Designing a minibinder against ribosomal protein S18-alanine N-acetyltransferase

The target was ribosomal protein S18-alanine N-acetyltransferase from an unclassified Cellulomonas.

Target sequence: MTVLVRPLTAADLPTLVRLEGELFGPAAWSPEGLADELVGPGRWYVGVEQDGDLVGYAGLWFDGYDAQVMTVGTQEKFQGQGFARLMLDNLLARAREVGAAVVLLEVRVDNEPAIHLYESAGFERLGKRRAYYQPGNIDAWTMRLDLRGEPP

Starting binder sequence: MVVRSYEFYLPASNLREAYHRFIHLRRVLRRIRAEAEREGLRFADEDIEVEGATVYQTLDGWLIQRDDGSFFFLVEVERR

Predicted starting complex, target first:
């Protein structure tokens, strides 16, 4: 059994479209949206493979100052096996490599597995932010990992 | 009063993707805010209603989901 985390390329797009649809259904990013994330500046997208099959993916965006975790997704039958943490560690290593001051993310308040993952990696909740004012539909935690002051 | 407004089309098929597109506006919005501040202006932050749309307020403006399924982000720069 071989597990590998690797960068994604445009050749992975058909598989990503399938995985995104399986994970998010009507809320899936479009094929065009996924394609933009594979080639745009500041993006760092990786996948996790088990025995050559791509079973999860995750992505980071560096805006020149801070980094943002954009997504972390693992196929349902492979959840609970540490794959999301492997990918997250890869994203955080990239954030440190590019010199990001902090890593930010937003997560739905009802996504307990993701919140646990992020807290175990050292993220702290900043609060339900007013930037995510929910005049009806979306409550989110904003979470932050502060990279300043870490030894090289 | 509103001095300038900016409208950004968000190519998205659902709200989750629209927020994803909005996140990528951070660099542009930071520039617009810095320009407004140099002129003594501010981003408007009052509640608004848009006929035929659902409005989601953020710190930088409003994400607008029209009834036809299209998404836009609106920023208004106003006098203090």

Every structure and every effect on binding described here came from computation, not from experiment.

1. R16V/V55L in the binder was expected to lower affinity sharply relative to the starting design, the first baseline. Binder R16, in helix 1, had formed a salt bridge with target E20, packed against target F24, A27 and W29, and hydrogen-bonded to the A27 backbone. The variant could not be placed reliably on the target. Since binder V55 had no steady contact, losing the long, charged arginine was the likelier cause.

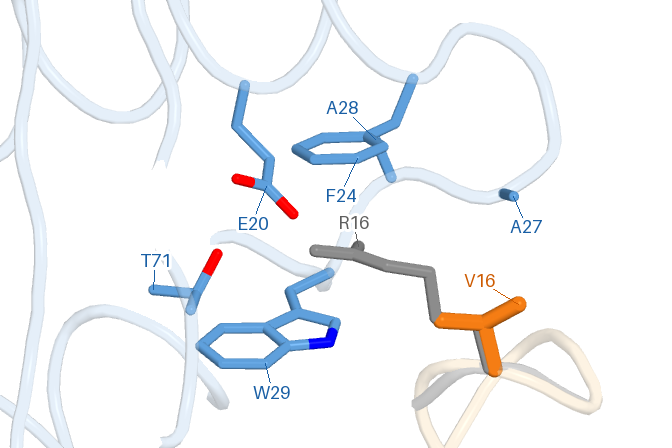
R16V laid onto the baseline pose near target E20, F24 and W29, with the old side chain gray, the new one orange and target residues blue. Here and below, any dashes link polar atoms that lie close in one sampled model; the text goes by what most predictions agree on, which may be fewer bonds.

2. Note: L15P/R16L was expected to weaken the complex greatly. No dependable pose emerged. Leucine could not reproduce the salt bridge to target E20, and proline may have disturbed the start of the helix, although binder L15 itself had made no steady contact.

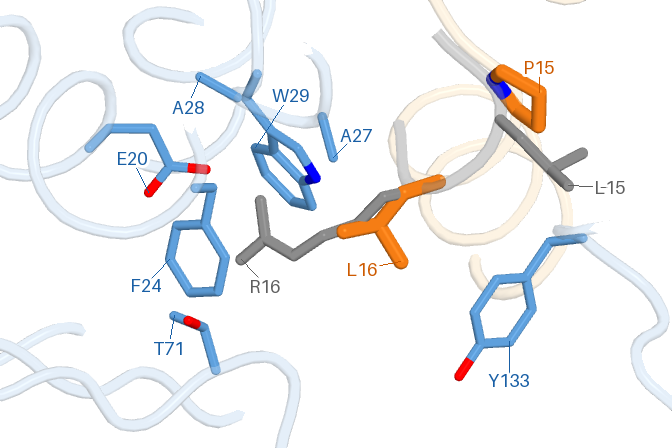
Binder edits L15P/R16L beside target E20, F24, A27 and W29.

3. The N14A/R16Q/R21E/Y56N variant was predicted to bind far less tightly than the baseline. Its placement was uncertain. Binder N14 had hydrogen-bonded to the backbone of target P26, A27 and A28, which an alanine side chain cannot do. The edits also removed the charge facing target E20 and reversed the one paired with target D36, so several losses may have combined.

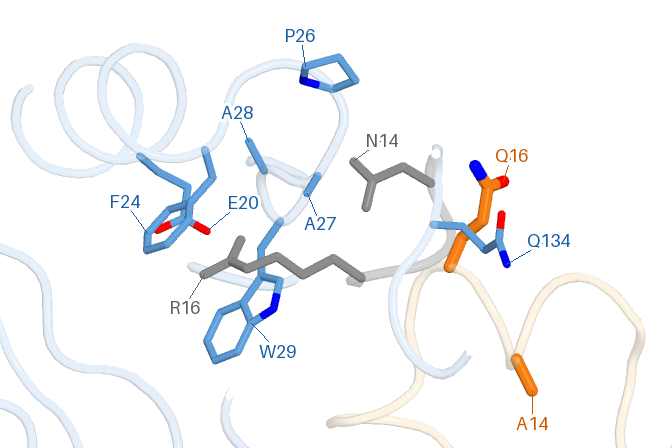
Binder edits N14A/R16Q beside target E20, P26, A27 and A28.

4. The complex between the target and the V55W/L59E variant was computed to be about as tight as the baseline, which was retained. Binder position 55 had no steady contact with either side chain, and position 59 only grazed target R129 before and after. That marginal involvement probably explained the tolerance for new bulk and charge.

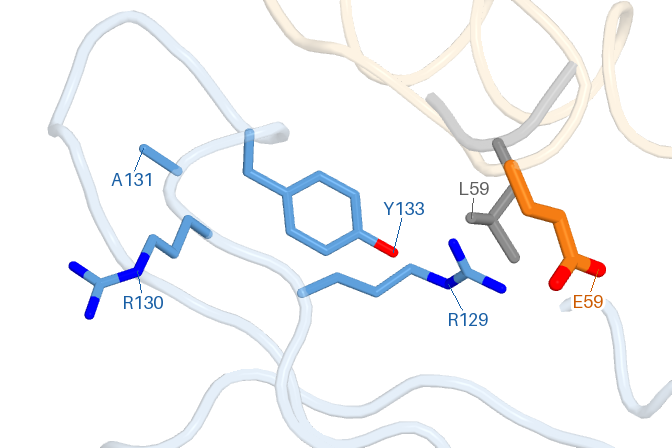
Binder edit L59E near target R129, R130 and A131.

5. R26L/R30H in the binder was expected to lower affinity. Both arginines had formed salt bridges with target D63; R26 also lay against target W61 and hydrogen-bonded to Q68, while R30 rested on target Y65. The leucine merely brushed Q68, the histidine made no steady contact, and binder I23 lost its packing on W61. This acidic patch appeared to favor long, positive side chains.

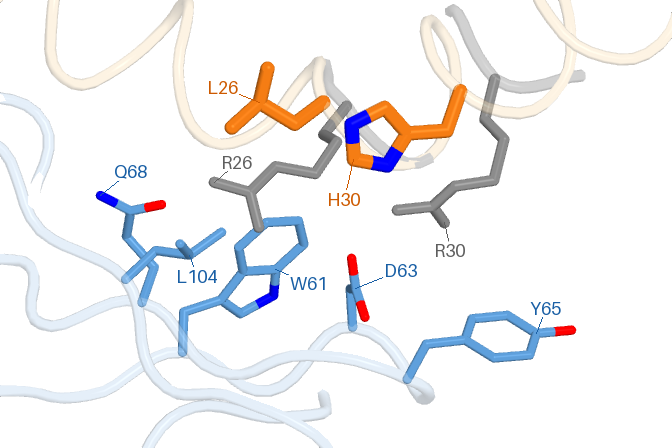
Binder edits R26L/R30H beside target W61, D63, Y65 and Q68.

6. Note: H24F/R27Y was expected to weaken the complex. Phenylalanine preserved the packing of binder H24 on target E37, R43, W61 and M70, but lost the hydrogen bonds to E37 and R43. Binder Y27 gained contact with target Y65 as binder R30 lost it. The missing hydrogen bonds were a plausible cause, though neither edit was tested alone.

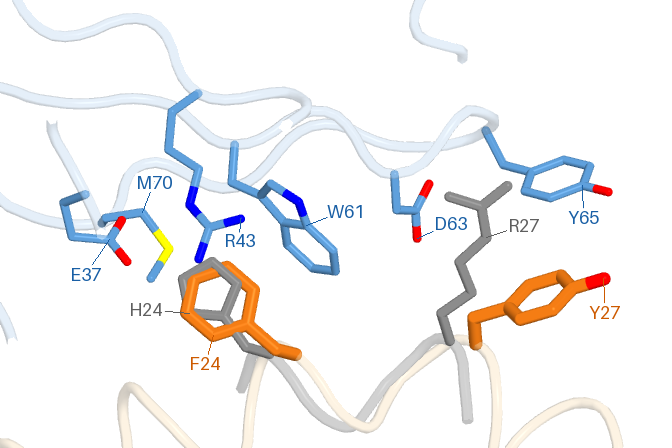
Binder edits H24F/R27Y among target E37, R43, W61 and Y65.

7. The R16Y/V55I variant was predicted to bind much less tightly than the baseline. The tyrosine lay against target A27, Y132 and Y133, giving up the arginine's contacts with target E20, F24 and W29. Binder H24 also lost packing on target E37, and binder I55 stayed uninvolved. New aromatic contacts apparently could not replace those of the arginine.

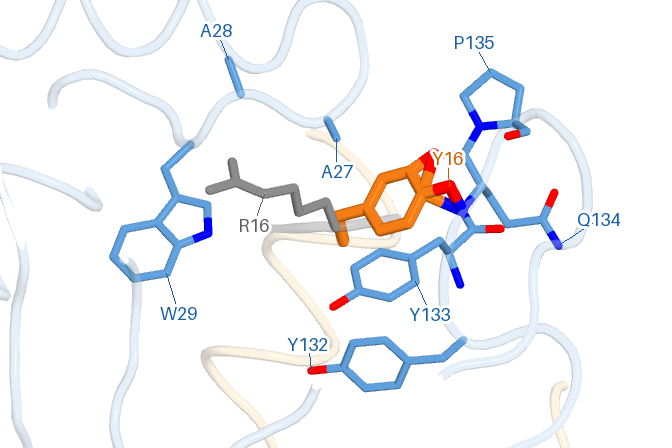
Binder edit R16Y near target A27, W29, Y132 and Y133.

8. The complex with the R16L/R21M variant was computed to be far weaker than the baseline. No reliable binding arrangement was found. Both replacements were hydrophobic, so the loss of the salt bridges to target E20 and D36 offered a likely explanation.

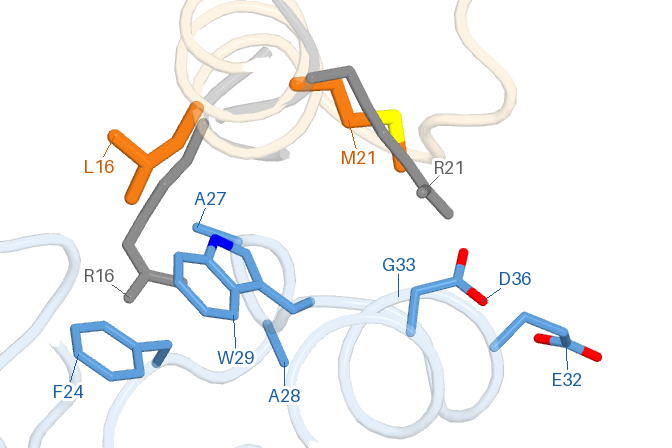
R16L/R21M overlaid on the baseline pose, with target F24, W29 and D36.

9. R16H/Q57H in the binder was expected to lower affinity. Binder H16 kept the packing on target F24 and A27 and the hydrogen bond to the A27 backbone, and touched target Y132, but lost E20 and W29. Binder position 57 lost its faint contact with target R130 and Y132. Partial mimicry of arginine may explain why the predicted loss was milder than with earlier replacements of R16.

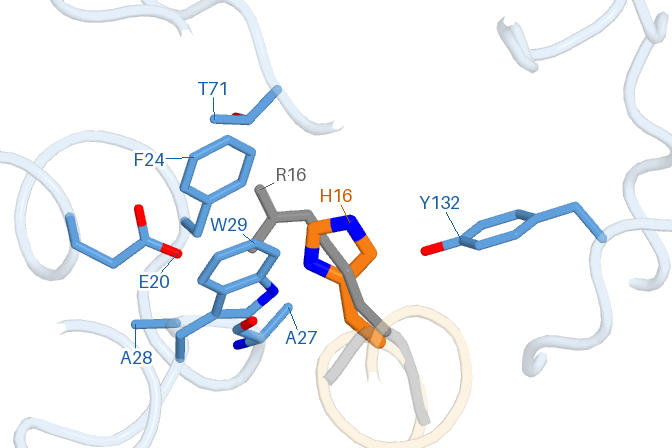
Binder edit R16H beside target E20, F24, A27 and Y132.

10. Note: R27P/E76L was expected to strengthen the complex, and the variant became the baseline. Binder R27 had only skimmed target D63, whereas P27 packed against target W61. Binder position 76 made no steady contact either way, and binder H24 lost packing on target E37 and R43. Proline often strains a helix, but its nonpolar ring may have suited the tryptophan surface; a contribution from E76L could not be excluded.

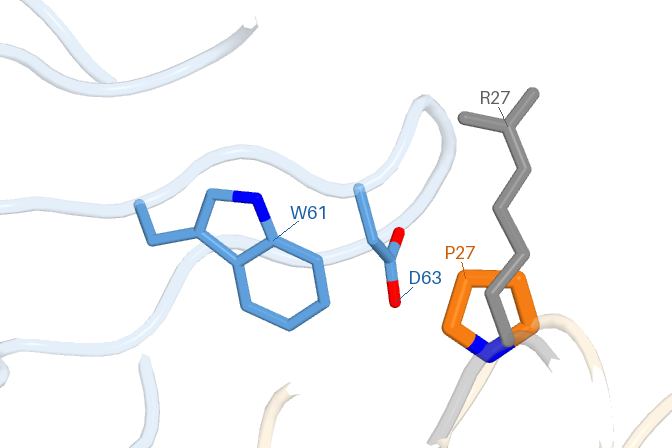
Binder edit R27P beside target W61 and D63.

11. The R16E/P27L variant was predicted to bind far less tightly than the new baseline. It had no trustworthy pose. In the baseline, binder R16 also touched target Y133 and hydrogen-bonded to target T71. Glutamate probably repelled target E20, and the effect of replacing the proline on target W61 could not be separated from this.

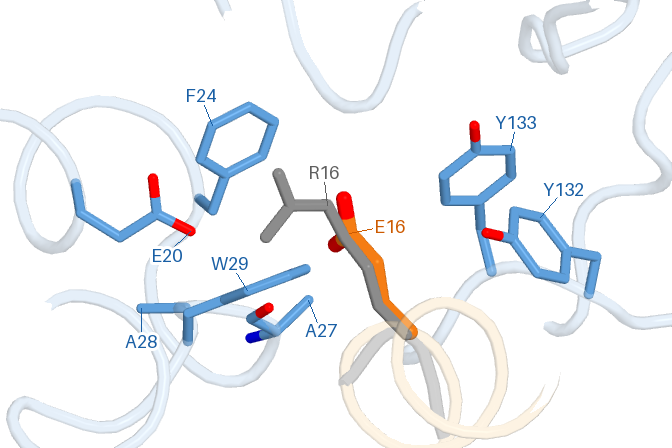
R16E overlaid on the baseline pose, with target E20, F24 and W29.

12. The complex with the N14M/R16F variant was computed to be much weaker than the baseline. Its geometry remained unresolved. Neither nonpolar side chain could supply the old hydrogen bonds to the backbone of target P26, A27 and A28 or pair with target E20, suggesting that bulk alone did not satisfy this region.

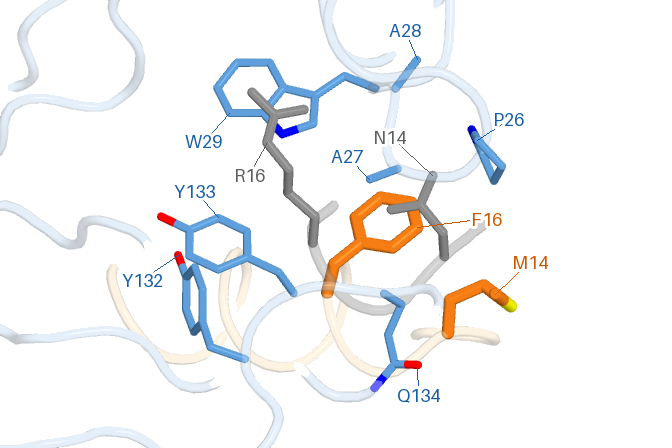
Binder edits N14M/R16F near target P26, A27, A28 and W29.

13. N14D/Y19R/R26Y/R30L in the binder was expected to lower affinity severely. The variant could not be positioned with confidence. Binder Y19 had packed on target E106, R129 and Y132, and binder N14 had bonded to the target backbone. Removing the salt bridges to target D63 and D66 probably hurt, consistent with trial 5, but no single edit could be blamed.

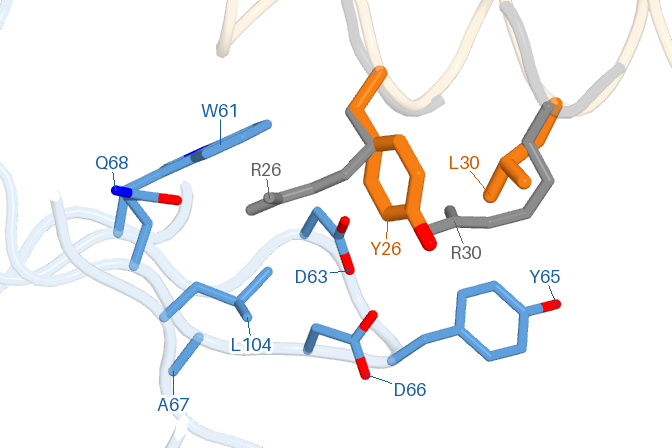
R26Y/R30L overlaid on the baseline pose, with target W61, D63, Y65 and D66.

14. Note: S13P/Y19K/H20A/L59R was expected to strengthen the complex, and all four edits were carried forward. Binder P13 packed on target S30, while binder E17 lost that packing. Binder K19 gave up target E106 and R129 but stayed against Y132 and hydrogen-bonded to its backbone. Binder A20 kept target W29 and lost M70, and binder R59 made no steady contact. Binder R16 gained a backbone hydrogen bond to W29, and binder H24 regained packing on target E37. Slimmer side chains may have let the helix settle better, though no edit was isolated.

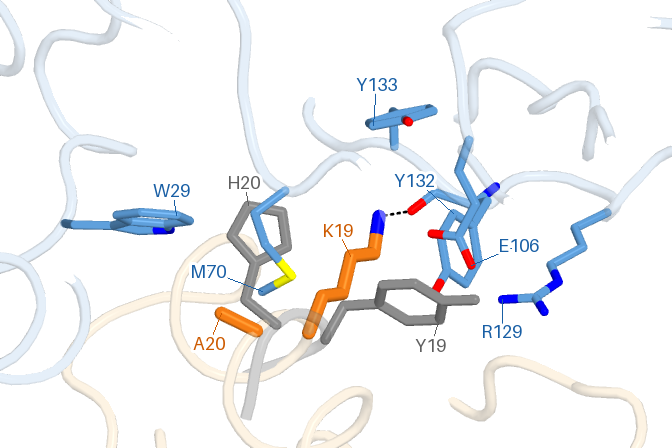
Binder edits Y19K/H20A near target W29, M70, R129 and Y132.

15. The Y56M/I64V variant was predicted to bind more tightly than the baseline, and replaced it. Binder Y56, in strand 2, had by then come to rest on target Y132 and Q134; methionine kept both and added A131. Nearby, binder T54 gained packing on Q134, and binder Q57 met target R129 and formed a backbone-to-backbone hydrogen bond with target R130. Flexible methionine may have let the strand approach, although binder V64, without steady target contact, could have helped indirectly.

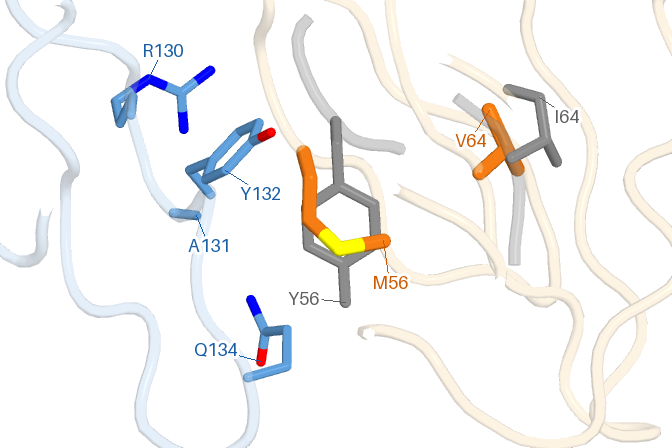
Binder edits Y56M/I64V with target R130, A131, Y132 and Q134.

16. The complex with the K19A/R21H/R30E/T58S variant was computed to be far weaker than the baseline. No credible pose was obtained. Binder K19 and T58 had both touched target Y132, and binder R21 had paired with target D36. Besides shortening these side chains, the edits put a glutamate where binder R30 had engaged target D63 and D66, probably adding repulsion.

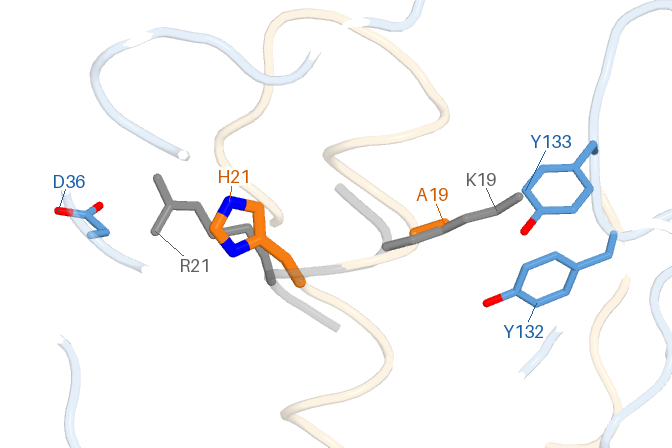
Binder edits K19A/R21H near target D36, Y132 and Y133.

17. L15F/R21P in the binder was expected to lower affinity greatly. Phenylalanine touched target Q134 as leucine had, but proline lost the salt bridge to target D36. Hydrogen bonds from binder N14 to target A27 and from binder K19 to target Y132 also disappeared, along with the packing of binder M56 on Q134. Such scattered losses suggested that proline here distorted the helix.

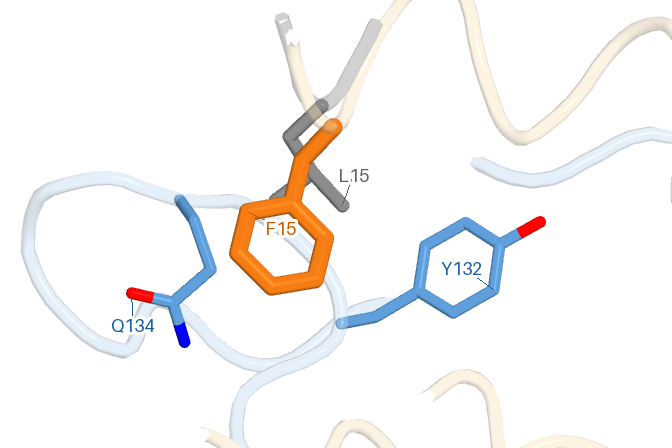
Binder edit L15F beside target Y132 and Q134.

18. Note: R30Y/M56W was expected to weaken the complex. Binder Y30 kept none of the arginine's contacts with target D63, Y65 and D66. Binder W56 hydrogen-bonded to the backbone of target A131 but left Y132, and the contacts gained by binder T54 and Q57 in trial 15 vanished. Lost charge and a crowded strand may both have outweighed added packing by binder P13 and H24.

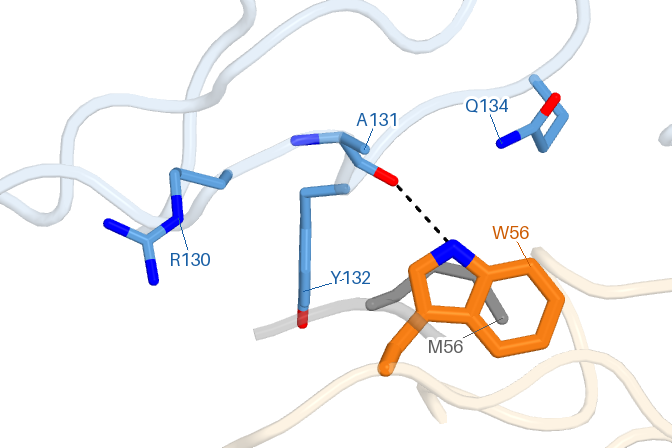
Binder edit M56W near target R130, A131, Y132 and Q134.

19. The L15F/A20S/R21K/T54S variant was predicted to bind less tightly than the baseline. Binder F15 and S20 preserved packing on target Q134 and W29, respectively. Binder K21, despite its charge, lost target D36, perhaps for lack of arginine's reach. Binder positions 54 and 56 both lost Q134, and binder Q57 lost its packing on target R129 and backbone pairing with R130, so a loosened strand may also have contributed.

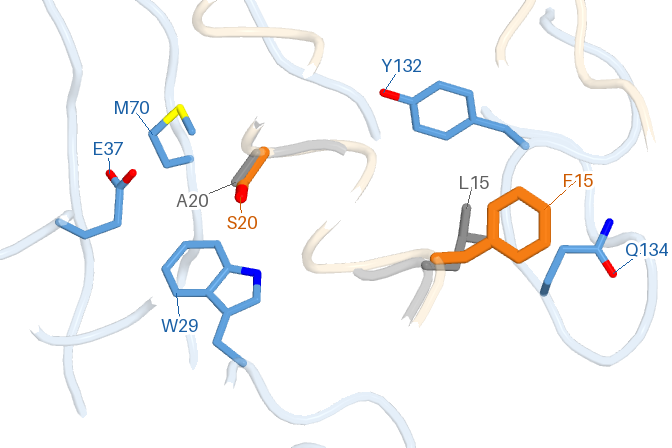
Binder edits L15F/A20S near target W29, M70 and Q134.

The best design was the one from trial 15, which carried S13P/Y19K/H20A/R27P/Y56M/L59R/I64V/E76L and was predicted to bind far more tightly than the starting design, with a confidently modelled interface.

Final binder sequence: MVVRSYEFYLPAPNLREAKARFIHLRPVLRRIRAEAEREGLRFADEDIEVEGATVMQTRDGWLVQRDDGSFFFLVLVERR

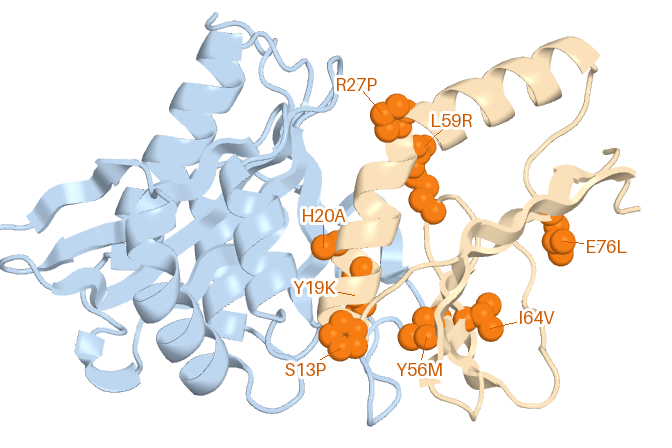
The whole final complex, with the target pale blue, the binder pale orange and side chains that differ from the start as orange spheres.

The predictions favored, most consistently, arginine at binder position 16, paired with target E20 and packed against target F24, A27 and W29. Every variant that replaced it fared worse, although each carried other edits too. They also favored arginines at binder positions 21, 26 and 30, facing the target acids D36, D63 and D66. Polar binder residues supplied hydrogen bonds: N14 to the target backbone from P26 to A28, E17 to target S30, K19 to target Y132, and H24 to target E37 and R43.

Between these polar contacts, the favored design used compact nonpolar side chains, with binder A20 on target W29 and binder I23 and P27 on target W61. In strand 2, binder T54, a flexible M56, Q57 and T58 lay along the target stretch from R129 to Q134. Subject to the caution that edits always came in groups, the predictions argued against neutralizing or reversing the four arginines, lysine or proline at binder position 21, a nonpolar ring at 24 and tryptophan at 56.